Researcher: The target is a bacterial putative restriction endonuclease domain-containing protein.

Target sequence: MAEPARKLTFTFAEYLAREQASEAKHEHVNGEIFAMAGGTPEHGLMAVNVASVLRSQLLERRCRVYNSDVRVRIPATGLATYPDVSVVCGGLERDPQDENSILNPVVLVEVLSPNTEAYDRGDKFAHYQAVPSLREYVLVSYQRRRVEVLRRNDDGTWTLHDVRESGVAELSSIGCRLPLDEVYRGVFQECSPAGEA

Starting minibinder: GKKLSAIAALGEDGIRVYQLLDEDGNIIIYDLFPLRTPKTDTDTTIVYNFEATDYDVKDIFYVRIEYDKATEKATVLAIADSPQDIDNQ

Folding the sequences together gives this model.
């Protein structure tokens, strides 16, 4: 068999040019471009619920809450991606090559899906650890009422806070609370009506 | 319906699809980007979903491609208009 070409590689500039022309979002990882999986309505609802709860608590703070249309770039590891929710506090830092990519989230949130969970827990988290500003990484389960908060310690290690059921996830880096009842509101039919228990 | 075939090879990080071909063997010119996680990965086969994109006419569709590790041949298993539909077959 003739030697097959390797995966096509693109510089960040080439990725940006294609991304600007595209009707779909893509990730760029050290020259490689990957399609992003589509989200279900439930995935989108959980992301909006998280963004709304965080935004409502940050109105009097110098923080901004961004949705999945905002690209985060990690030059140190070569990732460009679109987290489901990004929180930036203080001044926004933009990539020198792209004013529409941000560099300095303090919190990143991923709503898990079957197609993305292994990546979000593994290699994507490894990329996110290289973001100097990042203090908390939040994983929202799609199958059950579970939110995991990975919080960065001063020594560079990370502590997992596993919150379930009707608990409250604390995002101490931004002084916010994320009640699971709000994260999952409207997501599971009849799963937690207000008058139940 | 229209049947497609593919020219592909297996790399360290999954299937690399070089071209889609129509039933007559003509090249269908689209950029192909894999979704990161394979649908299946067994001793004999690996299956990925791909986004196929033509930027000039803004056309996007999705294909599921099986690569047979023994024969080194790729087969297009499904075509869909959305990422959700390709996941469902």
């Amino acid at each position: 068999m003739a030697e097959p070409a390797r995966k096509l590689t693109f510089t960040f500039a080439e990725y940006l040019a294609r991304e600007q022309a595209s009707e779909a979002k893509h990730e760029h990882v050290n020259g490689e471009i990957f399609a992003m999986a589509g989200g279900t309505p439930e995935h989108g609802l959980m992301a909006v619920n998280v963004a709304s709860v965080l935004r409502s608590q940050l109105l009097e703070r110098r923080c901004r809450v961004y949705n999945s249309d905002v690209r985060v770039r990690i030059p140190a590891t070569g990732l460009a991606t679109y987290p489901d929710v990004s929180v930036v506090c203080g001044g926004l830092e933009r990539d020198p090559q792209d004013e529409n990519s941000i560099l300095n989230p303090v919190v990143l949130v991923e709503v898990l899906s079957p197609n993305t969970e292994a990546y979000d827990r593994g290699d994507k988290f490894a990329h996110y650890q290289a973001v100097p500003s990042l203090r908390e990484y939040v994983l929202v389960s799609y199958q059950r009422r579970r939110v995991e908060v990975l919080r960065r310690n001063d020594d560079g290690t990370w502590t997992l806070h596993d919150v379930r059921e009707s608990g409250v996830a604390e995002l101490s880096s931004i002084g916010c609370r994320l009640p699971l009842d709000e994260v999952y509101r409207g997501v599971f039919q009849e799963c937690s009506p207000a008058g139940e228990a | 319906g229209k049947k497609l075939s593919a020219i592909a090879a297996l790399g360290e990080d999954g299937i690399r699809v070089y071209q889609l071909l129509d039933e007559d063997g003509n090249i269908i010119i689209y950029d192909l980007f894999p979704l990161r996680t394979p649908k299946t990965d067994t001793d004999t086969t690996i299956v990925y979903n791909f986004e196929a994109t033509d930027y000039d006419v803004k056309d996007i569709f999705y294909v599921r491609i099986e690569y047979d590790k023994a024969t080194e041949k790729a087969t297009v298993l499904a075509i869909a208009d959305s990422p959700q539909d390709i996941d469902n077959q």

Modeller: All structures and outcomes here come from comparing computed predictions, not from measurement.

Researcher: Does the binder mutant with F33I and R36I outperform the starting design?

Modeller: No, it is predicted to underperform badly. In the starting binder, strand residue F33 rests against target F10, H26 and I33, while loop residue R36 lies against target F34 and Y119. The mutant cannot be placed reliably. Isoleucine may lack the breadth of the ring, the reach of arginine, or both.

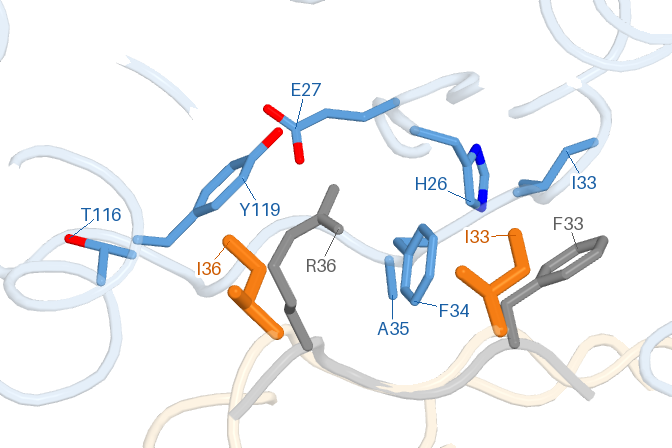
F33I and R36I overlaid on the earlier pose near target H26, I33, F34 and Y119, with old side chains gray, new ones orange and target residues blue. Dashes in these pictures mark polar contacts in a single prediction; the text counts only contacts that most of the models share.

Researcher: Would Y18F with R36E disrupt binding?

Modeller: Yes, predicted binding is severely disrupted, and no dependable pose emerges. Binder Y18, on a strand touching target A5, loses only its hydroxyl. Reversing the charge at binder position 36, near target E27, seems the likelier cause.

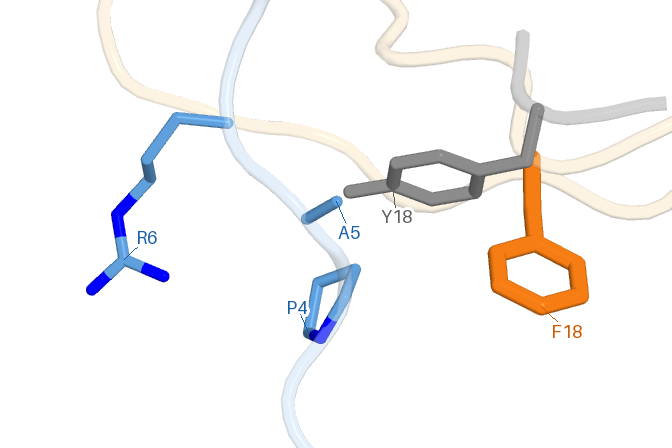
Y18F overlaid on the earlier pose, beside target P4, A5 and R6.

Researcher: Is the interaction likely to be reinforced by D13Y and P83A?

Modeller: No, it is predicted to stay much as it is. Tyrosine at binder loop position 13 replaces a like-charge encounter with target E32 with packing. In the binder's helix, proline's contact with target G38 gives way to an alanine grazing target A37. The effects may be small or may cancel.

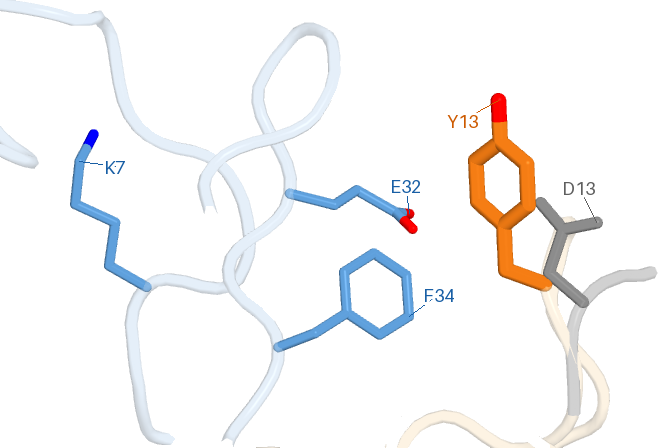
D13Y with target K7, E32 and F34.

Researcher: How does binding shift, if at all, with R36K and D87K?

Modeller: It shifts downward in the prediction, and the pose is uncertain. Lysine keeps the charge of binder R36 but lacks its flat guanidinium group, which suits aromatic neighbours. The other swap replaces a helix aspartate that hydrogen-bonds to target N115. Either could matter.

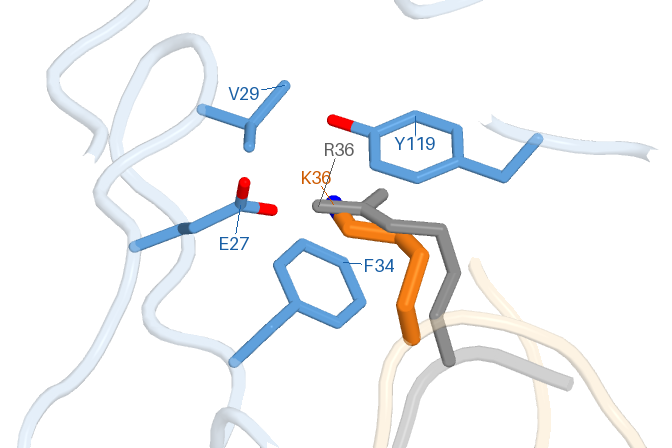
R36K among target E27, V29, F34 and Y119.

Researcher: Explain whether the mutant with R16F and Y55E gains or loses affinity.

Modeller: Neither; predicted affinity is conserved. The binder's new strand residue F16 reaches target L8, where arginine has no lasting contact, and binder L32 meets target R6. Binder loop position 55 loses its faint touch on target R18. The added packing brings no evident benefit.

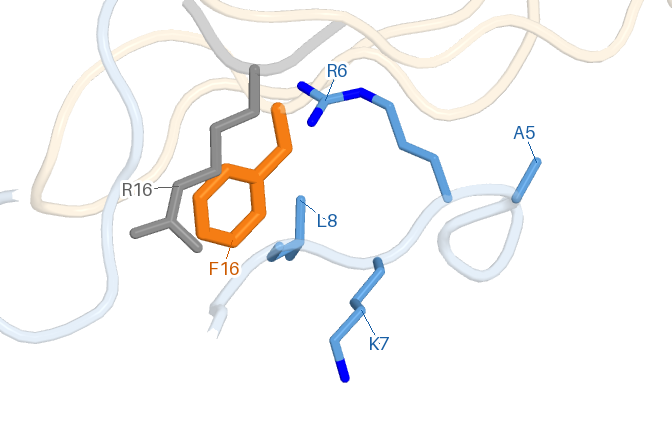
R16F alongside target A5, R6, K7 and L8.

Researcher: Does D13L with E72Q outperform the starting design?

Modeller: No, they are predicted to perform alike. Binder L13 settles against target E32, and strand position 72 stays out of contact either way. Again, removing the acid at binder position 13 brings no clear gain, suggesting that its repulsion costs little.

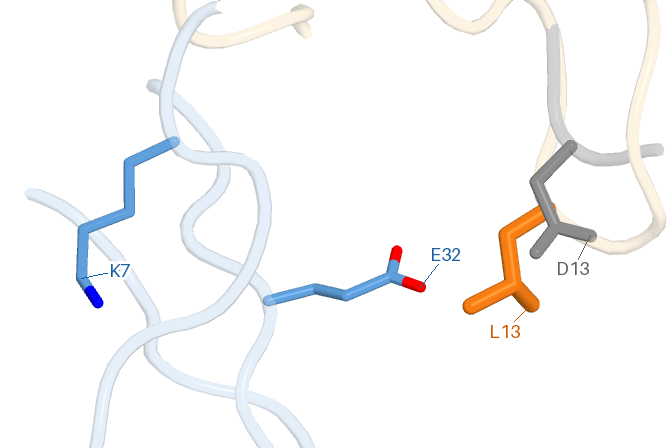
D13L near target K7 and E32.

Researcher: Would R36L and Y55P disrupt binding?

Modeller: Yes, modelled binding falls sharply, with no trustworthy pose. Leucine is hydrophobic, but probably cannot match arginine's length and polar tip beside target F34 and Y119. The proline replaces a tyrosine that only brushes target R18. The starting design remains the current lead.

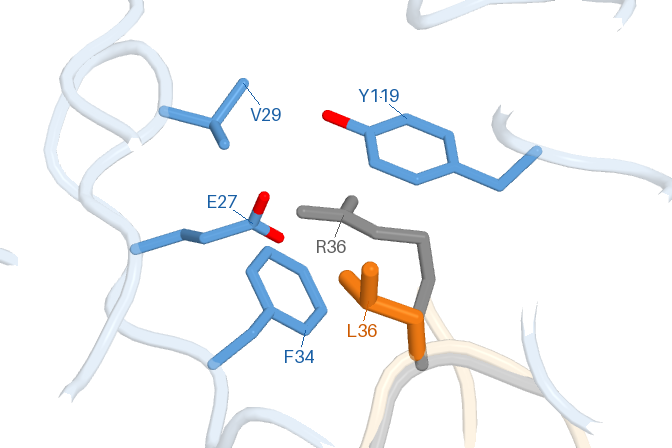
R36L overlaid on the earlier pose, among target E27, V29, F34 and Y119.

Researcher: Are I29D and Y55P likely to reinforce the interaction?

Modeller: Yes, it is predicted to be reinforced, and this mutant becomes the current lead. Binder loop residue I29 has no steady partner, whereas D29 forms a salt bridge with target R6. Binder P55 makes no lasting contact. Binder Y18 also gains a backbone hydrogen bond to target R6, and binder D31 and F33 pack against target R18. The new charge pair is a plausible cause, though not isolated. Since proline is tolerated here, R36L probably explains the previous loss.

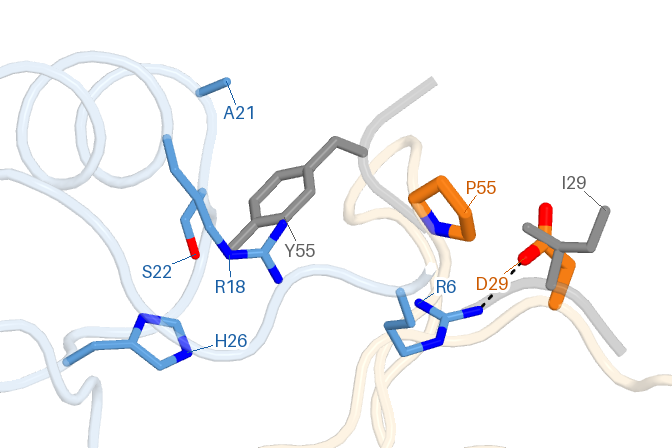
Y55P and I29D with target R6, R18, A21 and S22.

Researcher: Which way, if any, does binding move with Q19Y and F33N?

Modeller: Steeply downward, by prediction, leaving no reliable pose. Binder strand residue Q19 only skims target R6, but binder F33 nestles among target F10, R18, H26 and I33. A small polar asparagine would probably fill that largely nonpolar patch poorly.

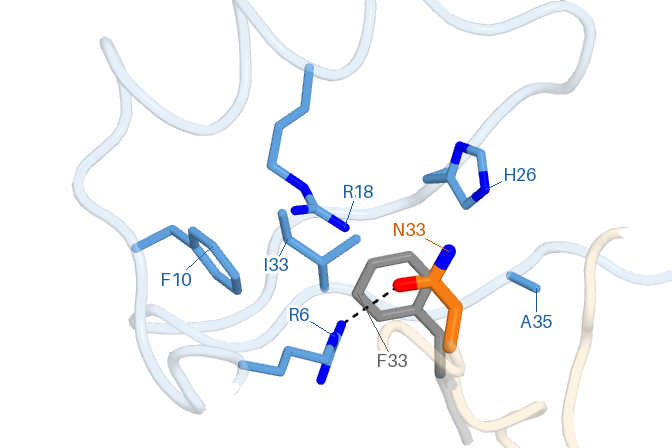
F33N among target F10, R18, H26 and I33.

Researcher: Does the mutant with E51R and Q84S gain or lose affinity?

Modeller: It loses predicted affinity. On a binder strand, R51 keeps glutamate's hydrogen bond to target H26 and contact with A35, and adds bonds to the backbone of target K25 and M36, but no longer packs against H26. Binder helix position 84 loses its bond to the target G38 backbone. Packing against target R18 also goes, so the new bonds may not repay the losses.

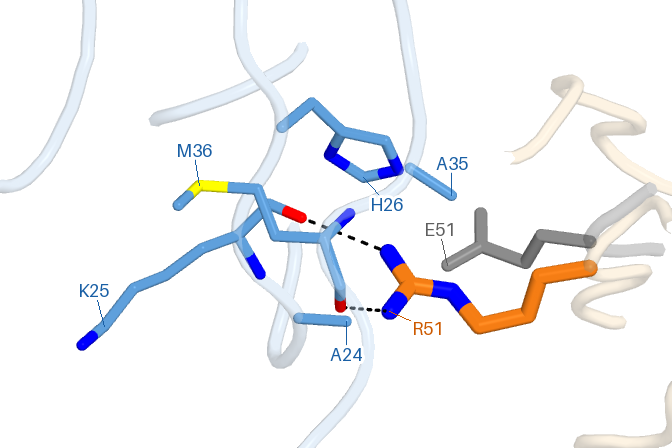
E51R beside target K25, H26, A35 and M36.

Researcher: Does F33S with R36W outperform the current lead?

Modeller: No, it is expected to bind far more weakly, and its placement is unresolved. In the lead, binder R36 forms a salt bridge with target E27 and a hydrogen bond with Y119, besides its aromatic packing. Tryptophan cannot supply that charge, and serine removes the ring at binder position 33. Either loss might suffice.

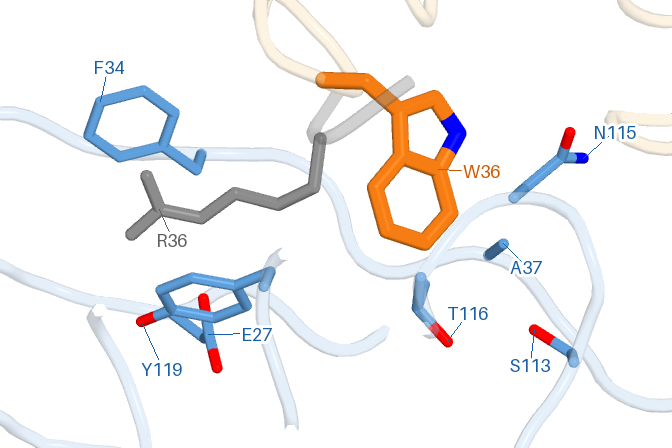
R36W overlaid on the earlier pose, near target E27, F34, N115 and Y119.

Researcher: Would D31E and R36Q disrupt binding?

Modeller: Yes, computed binding weakens. Binder Q36 still lies against target F34 and Y119 and hydrogen-bonds to E27 and Y119, but the salt bridge is gone. Binder strand residue D31 pairs with target R6 and R18, whereas E31 keeps only R18. Both swaps give up charge pairing, which may explain the decline.

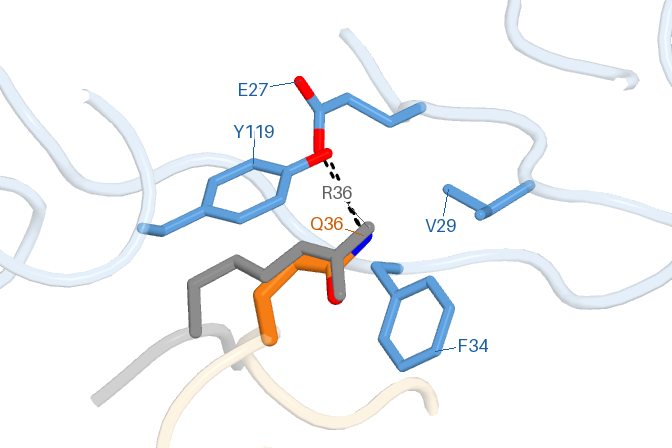
R36Q with target E27, V29, F34 and Y119.

Researcher: Is the interaction likely to be reinforced by I15R and D87L?

Modeller: Yes, reinforcement is predicted, and both swaps join the current lead. Binder strand position 15, previously without a steady contact, now forms a salt bridge with target E32. Binder L87 packs against target N115, which the aspartate by now hardly reaches. Binder D13 no longer sits close to target E32, and binder V17 takes over from R16 against target L8. Charge matching and closer packing may both contribute.

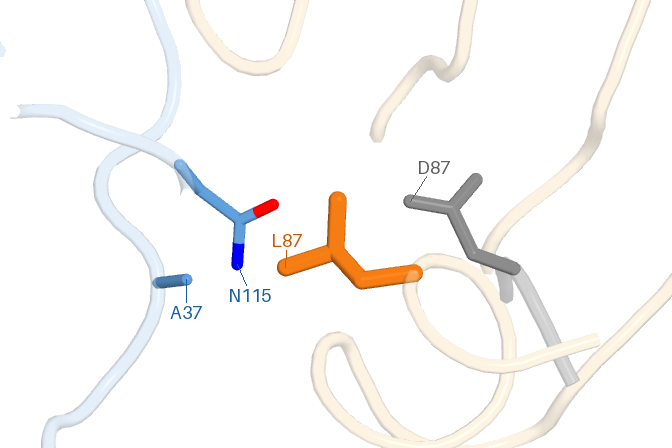
D87L near target A37 and N115, with the old binder overlaid on the new pose.

Researcher: How does binding shift, if at all, with I28L and D54T?

Modeller: It shifts upward in the prediction, making this the current lead. Before and after, binder loop positions 28 and 54 merely graze target R6 and R18, respectively, and binder L35 loses its contact with target A37. The contacts do not explain the gain.

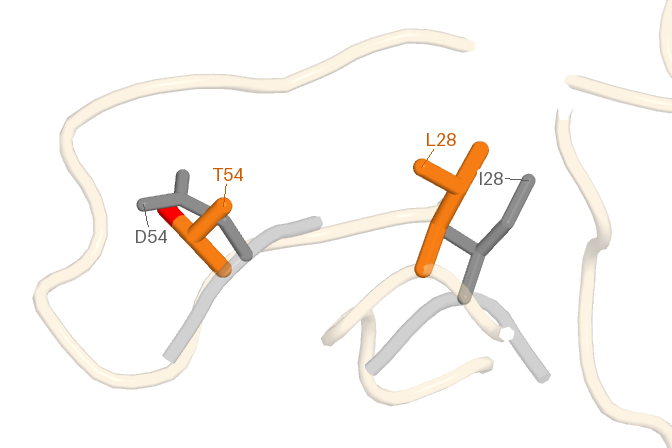
I28L and D54T, with no target residue close enough to be drawn.

Researcher: Explain whether G25F with P38H gains or loses affinity.

Modeller: Neither; modelled affinity holds, and the lead stays. Both are binder loop positions. Position 25 finds no steady partner either way, while H38 trades proline's packing against target N115 for glancing contact with P114 and N115. Binder L35 regains target A37, perhaps compensating.

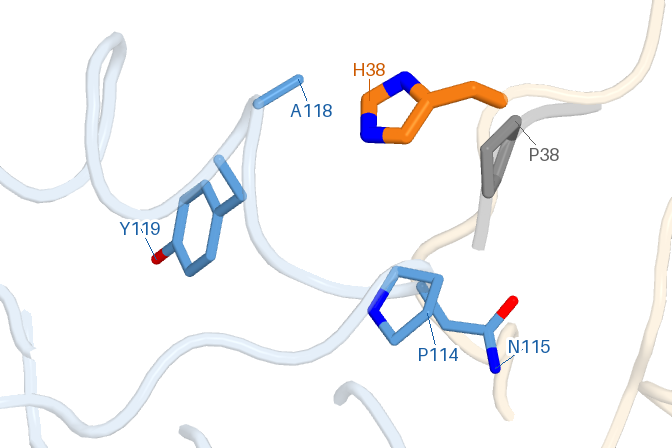
P38H beside target P114, N115, A118 and Y119.

Researcher: Does the mutant with I7R and V57K outperform the current lead?

Modeller: No, it is predicted to underperform. Binder loop residue V57 fits against target A21 and S22. Lysine keeps only A21 and brings positive charge near target R18, which probably repels it. Binder strand position 7 also loses a faint touch on target E3, and binder P38 no longer packs against target N115.

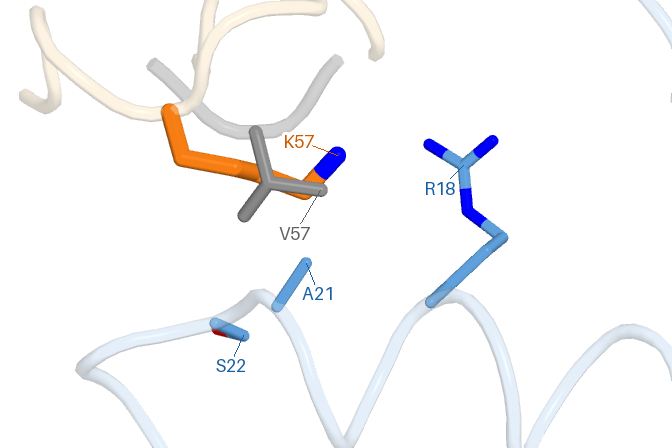
V57K near target R18, A21 and S22.

Researcher: Would Y30D and P83E disrupt binding?

Modeller: Yes, predicted binding is heavily disrupted, and the binder shifts position. Its loop residue 30 loses a light contact with target R6, and its helix residue 83 moves from target A37 to N115. Binder D29 loses its salt bridge to target R6, while binder E51 and V57 stop packing against target H26 and A21, respectively. Either new acid could be unsettling the wider interface.

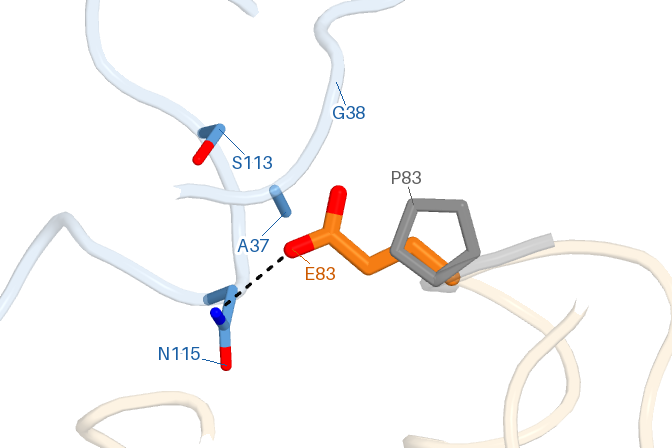
P83E near target A37, G38 and N115, with the old binder overlaid on the new pose.

Researcher: Which design ranks best overall?

Modeller: The one carrying I15R, I28L, I29D, D54T, Y55P and D87L. It is predicted to bind far better than the start, with a confidently modelled interface.

Its sequence: GKKLSAIAALGEDGRRVYQLLDEDGNILDYDLFPLRTPKTDTDTTIVYNFEATTPDVKDIFYVRIEYDKATEKATVLAIADSPQDILNQ

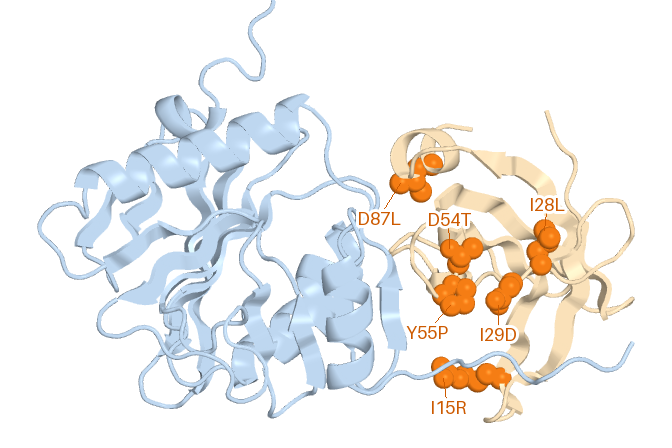
The whole final complex, with the target pale blue, the binder pale orange and side chains that differ from the start as orange spheres.

Researcher: What does this target want from a binder?

Modeller: The predictions favor an aromatic ring at binder position 33, against target F10, R18 and I33, and arginine at 36, pairing with target E27 while lying against F34 and Y119. Every mutant altering either fares worse, though each carries two swaps. Between them, binder P34 makes a backbone hydrogen bond with target A35, and nearby binder E51 bonds to and packs against target H26.

Around that core, they favor complementary charges: aspartate at binder 29 for target R6, aspartate at 31 for target R6 and R18, and arginine at 15 for target E32. Nonpolar side chains suit the edges, with binder V57 on target A21 and S22, binder P83 on target A37, and binder L87 on target N115.

They disfavor shrinking binder F33, replacing binder R36 even with lysine, placing positive charge beside target R18, and introducing acids at binder 30 and 83 together. Extra contacts alone do not ensure stronger predicted binding, especially when existing packing is lost in exchange.